# Substitutions in a minibinder against a Paenibacillus histidine phosphatase family protein

Target, a histidine phosphatase family protein from Paenibacillus: MRSIGLVRHFRVVVRRPKRAWLTAEQFNAWMDLYDYADIEPADFDPNGQEWDECISSDLPRAAATAGGIFSGTVRYTDKLREIKFAAVNLPGVRLHYNLWLLLGRLAWYFGHRSQPEGRQATEHRAREVADLLQTEYSAANVLTVTHGAFMQVLVKELRTRGYKGSRILHPRNGKLYLFQFEGD

Starting binder: QLARFFSESDRRRARRVAEYLDDDSIALLRSLSPEGREAFAAAVLEAYSSQGADSSELRAILAYLMGEDDQ

Computed backbone of the complex, before any changes:
Amino acid sequence: MRSIGLVRHFRVVVRRPKRAWLTAEQFNAWMDLYDYADIEPADFDPNGQEWDECISSDLPRAAATAGGIFSGTVRYTDKLREIKFAAVNLPGVRLHYNLWLLLGRLAWYFGHRSQPEGRQATEHRAREVADLLQTEYSAANVLTVTHGAFMQVLVKELRTRGYKGSRILHPRNGKLYLFQFEGD
Amino acid sequence: QLARFFSESDRRRARRVAEYLDDDSIALLRSLSPEGREAFAAAVLEAYSSQGADSSELRAILAYLMGEDDQ
């Protein structure tokens, strides 16, 4: 039986603004700051299991997490990156940070032109990752280090393929989520 | 205004969309005044109308997110 272990990167040191009402430009600037932030290393619980391989998003926060939790060589791919995000263009509008997030995720779901990557593209990317895991990593227990929103899409794809594992709405940073193919 | 009759299919889609959204973001949206929620919904509907999208599904989603989709 081969296991896929999904891990959302450790928490980044830059906090979300709690009371900041931002223009679209200010929000995008904050998102860029988040992308370059260091992580807060934490303890990792491997669930009493040895992990043979590790594949990770190449974004710094994921790469740093993978290096902290896996002692072997980590393989990187941009196919495990977080869903790209941009504020919906509403000229002159200020919204609370959380409303920009909500609006952008709606825009992603509907494939709105404001987003560099829409839902269909993300679902395709998740299928490519699942194919990779089932072909090049089929003989391994593999740690897969990725991001919160992309993990939700990848989990749905793995479950569609017959993997057993938790339904994950809001993945916790640094937590291991185990998926195993029942037919093996 | 958003509280119109919606199909069960529309409501199922709205629940699925909400799963991709952060709970804190939904809570903030629901904490706005009725006027604030209506202004936000109008801005969203206007922004998306330029893509020729049918607004029925988007209205159902907005109603659900704002807690205004009761039967």

Every structure and binding effect described here is computed, and none has been measured.

## Step 1: Ser25Ile and Tyr48Thr

Problem: What do these substitutions in binder helices 2 and 3 do?

Solution: Predicted affinity falls sharply, and the binder has no reliable placement. Ser25 originally hydrogen-bonds to the backbone of target Asn98, while Tyr48 lies against target Ala107, Phe110 and His112. Isoleucine lacks the hydroxyl and threonine lacks the ring, so either could be responsible.

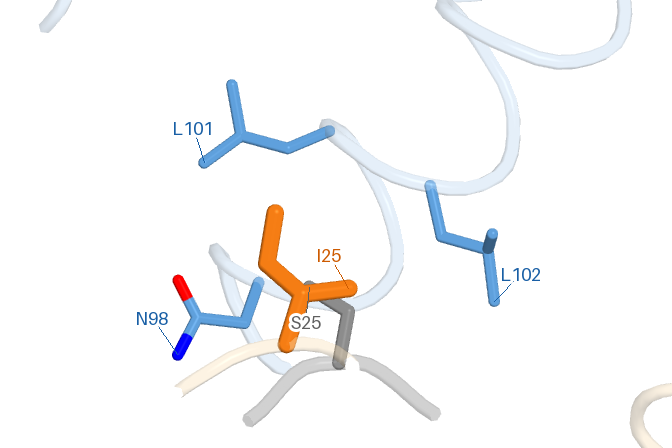
Ser25Ile near target Asn98, Leu101 and Leu102, with the old side chain gray, the new one orange and target residues blue. Dashes in these pictures mark polar contacts in a single prediction; the text goes by what most predictions agree on, which may be fewer bonds.

## Step 2: Glu19Asp, Tyr20Phe and Ser50Thr

Problem: How does the binder respond to three conservative substitutions?

Solution: It is a poorer predicted binder. In helix 1, the shorter Asp19 loses glutamate's salt bridges to target Lys156 and Arg167 and its contact with Leu169. Phe20 stays against target Arg105 and Trp108 but leaves Tyr109 and Lys156. Loop position 50 has no lasting contact either way. The lost salt bridges are a plausible cause.

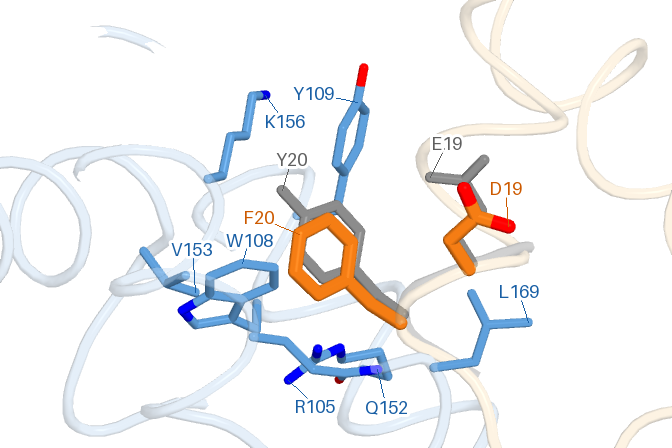
Tyr20Phe and Glu19Asp near target Arg105, Trp108, Lys156 and Leu169.

## Step 3: Ile26Lys and Leu29Glu

Problem: What happens when helix 2 receives two charges?

Solution: The pair is predicted to destabilize the complex severely, leaving no dependable binding position. In the running best, Leu29 rests on target Leu99 and Leu102, and Ile26 grazes Leu102. These leucines probably offer nothing to repay stripping water from a charge.

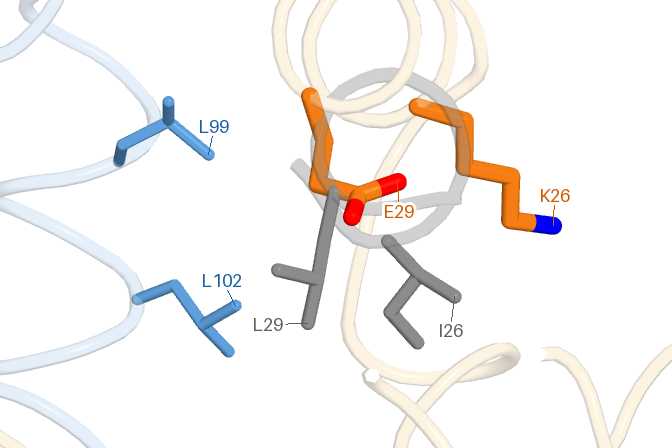
Leu29Glu and Ile26Lys beside target Leu99 and Leu102.

## Step 4: Leu21Tyr and Glu57Ala

Problem: What follows from a ring in the first loop and a smaller residue in helix 4?

Solution: Predicted affinity is much lower. Tyr21 retains leucine's contact with target Arg105 and adds backbone hydrogen bonds to target Leu102 and Leu106. Position 57 still touches target Phe110. However, binder residues 19, 20 and 23 lose contacts with target Gln152, Trp108 and His170, respectively, suggesting that the ring displaces its neighbors.

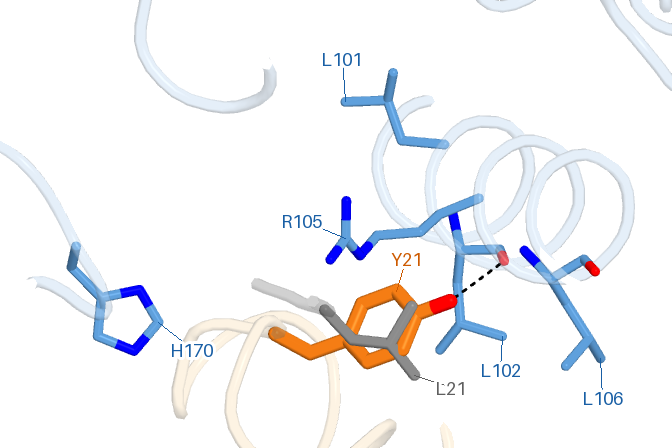
Leu21Tyr near target Leu102, Arg105 and Leu106.

## Step 5: Leu21Thr and Phe40Ile

Problem: How do smaller, beta-branched residues fare in the first loop and helix 3?

Solution: This variant is a far poorer predicted binder, with an uncertain placement. Leu21 ordinarily leans on target Arg105, and Phe40 on target Leu102. Both replacements offer less nonpolar surface, which may explain the result.

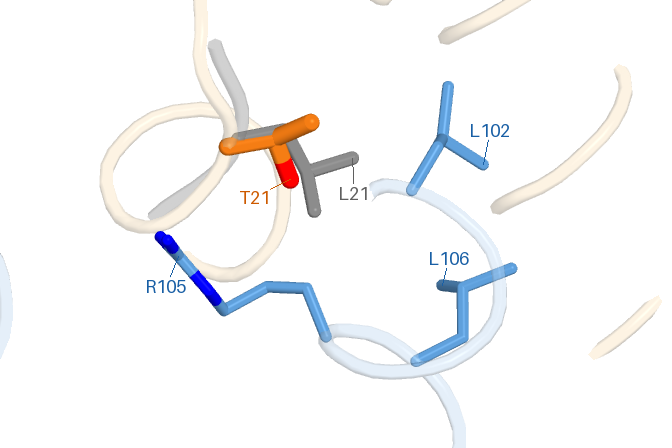
Leu21Thr near target Leu102, Arg105 and Leu106.

## Step 6: Arg13Glu, Leu62Ile and Leu65Tyr

Problem: What does a charge reversal in helix 1 do alongside two substitutions in helix 4?

Solution: Predicted affinity falls steeply, and no trustworthy complex emerges. Arg13 hydrogen-bonds to target Tyr109 but sits near the positive target Arg119, so glutamate might seem suitable. Leu65 contacts target Leu106, which Leu62 only brushes. Disturbed packing there could outweigh any charge benefit, though the effects cannot be separated.

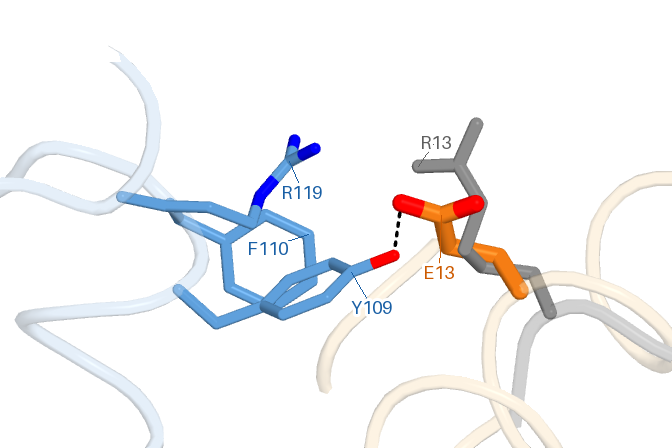
Arg13Glu near target Tyr109, Phe110 and Arg119.

## Step 7: Leu29Asp and Leu62Met

Problem: What comes of an acid in helix 2 and a flexible side chain in helix 4?

Solution: They are predicted to destabilize the complex greatly, and its arrangement is unresolved. Leu62 has only marginal contact with target Leu106, whereas Leu29 covers target Leu99 and Leu102. As in step 3, a carboxylate facing leucines is the likelier problem.

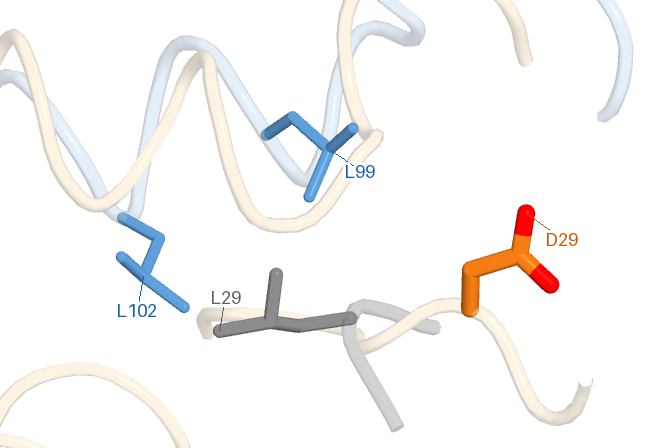
Leu29Asp, laid onto the earlier design's pose, beside target Leu99 and Leu102.

## Step 8: Phe40Leu and Leu58Phe

Problem: What happens when a leucine and a phenylalanine trade places between helices 3 and 4?

Solution: Predicted affinity is far lower. Leu40 gives up the ring's contact with target Leu102 and only skims Leu95 and Leu103. Position 58 still meets target Phe110, while binder Glu19 leaves target Leu169. Position 40 may need phenylalanine's reach.

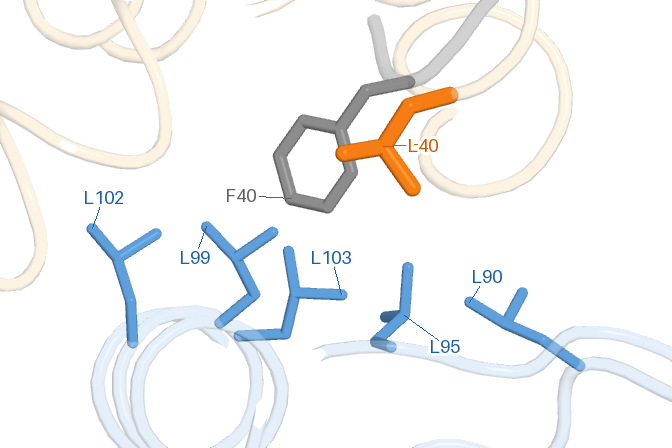
Phe40Leu among target Leu95, Leu99, Leu102 and Leu103.

## Step 9: Arg13Leu and Leu21Ile

Problem: How do aliphatic replacements fare in helix 1 and the following loop?

Solution: The variant is a better predicted binder and becomes the running best. Leu13 exchanges a hydrogen bond to target Tyr109 for nonpolar contact and removes the positive charge near target Arg119. Ile21 keeps target Arg105 and also reaches Leu102 and Leu106. Together these gains apparently outweigh binder Asp23 leaving target His170 and binder Glu57 leaving target Phe110.

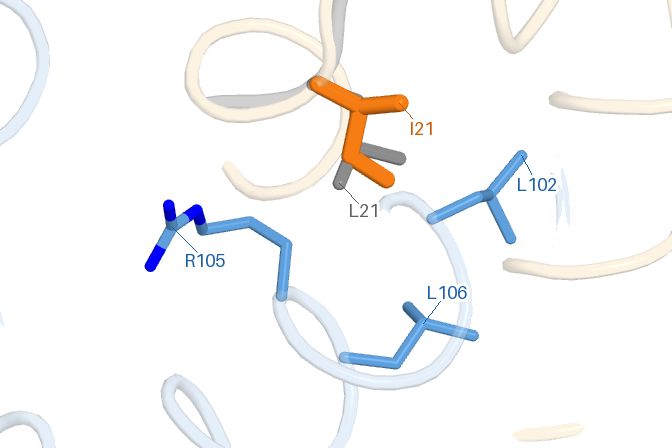
Leu21Ile near target Leu102, Arg105 and Leu106.

## Step 10: Ala43Ile and Gln51Ser

Problem: What results from enlarging a helix 3 residue and shortening one in the next loop?

Solution: Predicted affinity rises, and both substitutions are carried forward. Ile43 reaches target Leu90, where alanine had no lasting contact. Ser51 surrenders glutamine's hydrogen bonds to target Arg113 and just grazes His112. Binder Tyr48 and Ala53 gain contacts with target Leu103 and Phe110, respectively, so added nonpolar packing may compensate.

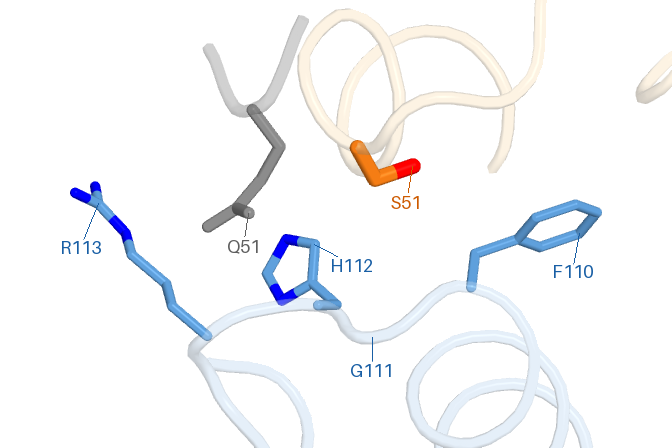
Gln51Ser near target Phe110, His112 and Arg113.

## Step 11: Ser25Arg and Leu29Met

Problem: How do longer side chains in helix 2 affect the complex?

Solution: Predicted affinity falls drastically, with no convincing fit. Ser25 normally nestles against target Asn98 and Leu102, where arginine may be too large. Methionine stays nonpolar but may match target Leu99 and Leu102 less well than Leu29 does.

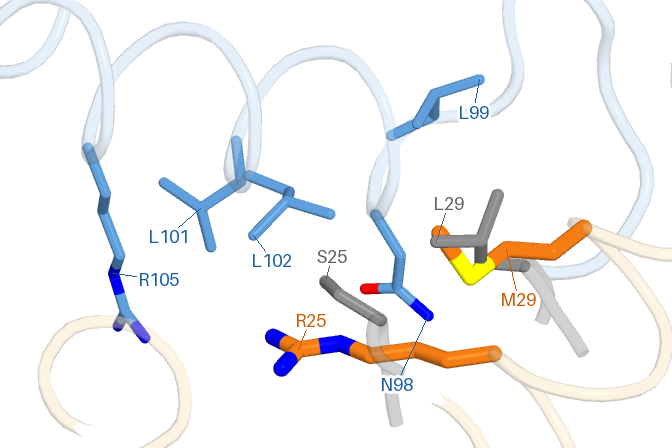
Ser25Arg and Leu29Met near target Asn98, Leu99 and Leu102.

## Step 12: Phe40Leu and Tyr48Val

Problem: What happens when both rings in helix 3 become aliphatic?

Solution: The result is a much poorer predicted binder. Phe40 spans target Leu99, Leu102 and Leu103, but Leu40 keeps only Leu99. Val48 retains target Leu106 while losing Leu103, Ala107, His112 and tyrosine's hydrogen bonds. Despite new contacts elsewhere, including a salt bridge from binder Asp22 to target Arg105, the smaller residues probably leave this surface underfilled.

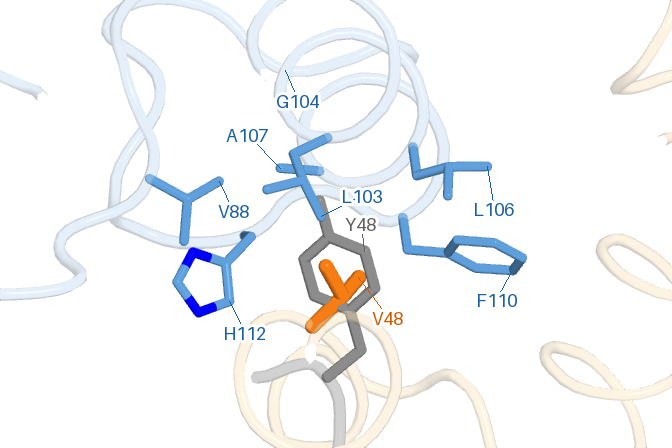
Tyr48Val near target Leu103, Leu106, Ala107 and His112.

## Step 13: Ala47Val, Tyr48Phe and Ala53Val

Problem: What do three more hydrophobic residues do around the end of helix 3?

Solution: They are predicted to stabilize the complex, giving a new running best. Val47 preserves the backbone hydrogen bond to target His112 and adds packing on Val88, Leu90 and His112, although binder Ile43 leaves target Leu90. Phe48 loses tyrosine's hydrogen bonds but contacts target Leu106, Ala107, Phe110 and His112. Position 53 stays on target Phe110. Broader nonpolar coverage is a likely explanation.

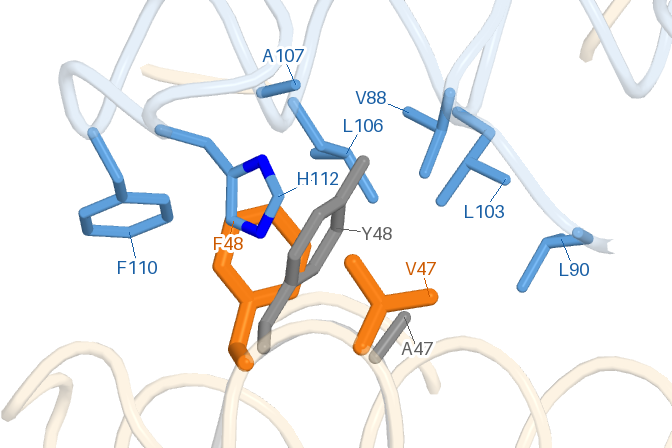
Tyr48Phe and Ala47Val near target Val88, Leu90, Phe110 and His112.

## Step 14: Asp23Asn, Ser25Asp and Val44Glu

Problem: How does redistributing negative charge across helices 2 and 3 play out?

Solution: Predicted affinity is lower. Asn23 hydrogen-bonds to target His170, which aspartate only brushes. Asp25 bonds to target Asn98 but loses serine's bond to its backbone. Glu44 nearly loses valine's contact with target Leu106. Placing acids beside target leucines probably costs more than the new bond provides.

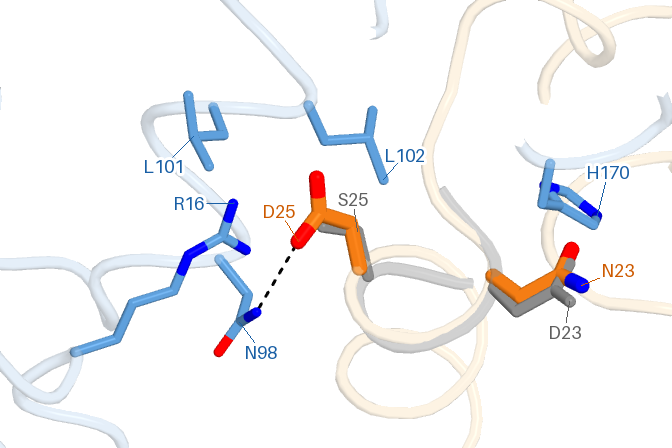
Ser25Asp and Asp23Asn near target Asn98, Leu102 and His170.

## Step 15: Tyr20Phe and Phe48Leu

Problem: What follows from removing a hydroxyl in helix 1 and a ring in helix 3?

Solution: Predicted affinity is essentially unchanged, so the running best stays. Phe20 retains tyrosine's contacts with target Arg105, Trp108, Tyr109 and Gln152, which points toward Glu19Asp as the trouble in step 2. Leu48 loses target Phe110 but keeps Leu106, Ala107 and His112, suggesting that sufficient nonpolar reach matters more than aromaticity here.

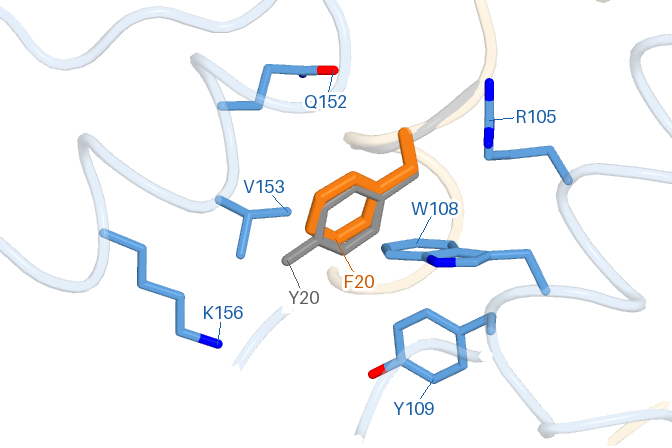
Tyr20Phe near target Arg105, Trp108, Tyr109 and Gln152.

## What this target wants

The overall best comes from step 13 and carries Arg13Leu, Leu21Ile, Ala43Ile, Ala47Val, Tyr48Phe, Gln51Ser and Ala53Val. It is a far better predicted binder than the start, with a confidently modelled interface.

Final binder: QLARFFSESDRRLARRVAEYIDDDSIALLRSLSPEGREAFAAIVLEVFSSSGVDSSELRAILAYLMGEDDQ

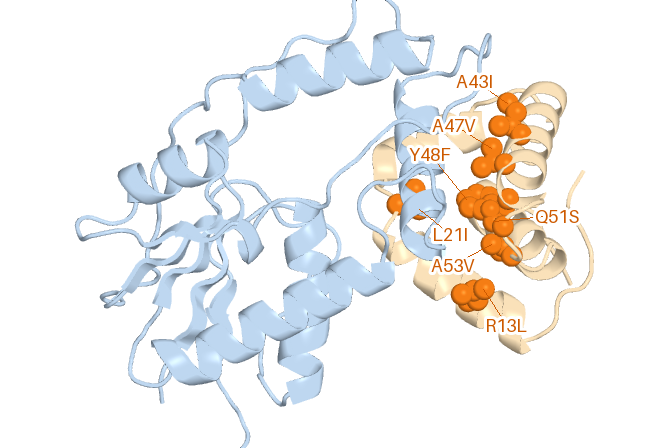
The whole final complex, with the target pale blue, the binder pale orange and side chains that differ from the start as orange spheres.

Because substitutions always come in groups, preferences at single positions are inferences. The predictions favor broad nonpolar coverage of the target helix running from Asn98 to Phe110. Binder Leu29 and Phe40 cover target Leu99 and Leu102, Ile21 meets Leu102 and Arg105, and Val44 meets Leu106. Binder Leu13, Val17 and an aromatic residue at 20 gather around target Tyr109. Near target His112, the predictions favor valine at 47 and phenylalanine or leucine at 48.

Among polar contacts, they favor a small serine at binder position 25 for target Asn98, and glutamate at 19, long enough to reach target Lys156 and Arg167.

They disfavor acids at binder positions 29 and 44, bulky residues at 25, tyrosine or threonine at 21, smaller residues at 40, and valine or threonine at 48. Extra hydrogen bonds do not appear to make up for disturbed packing.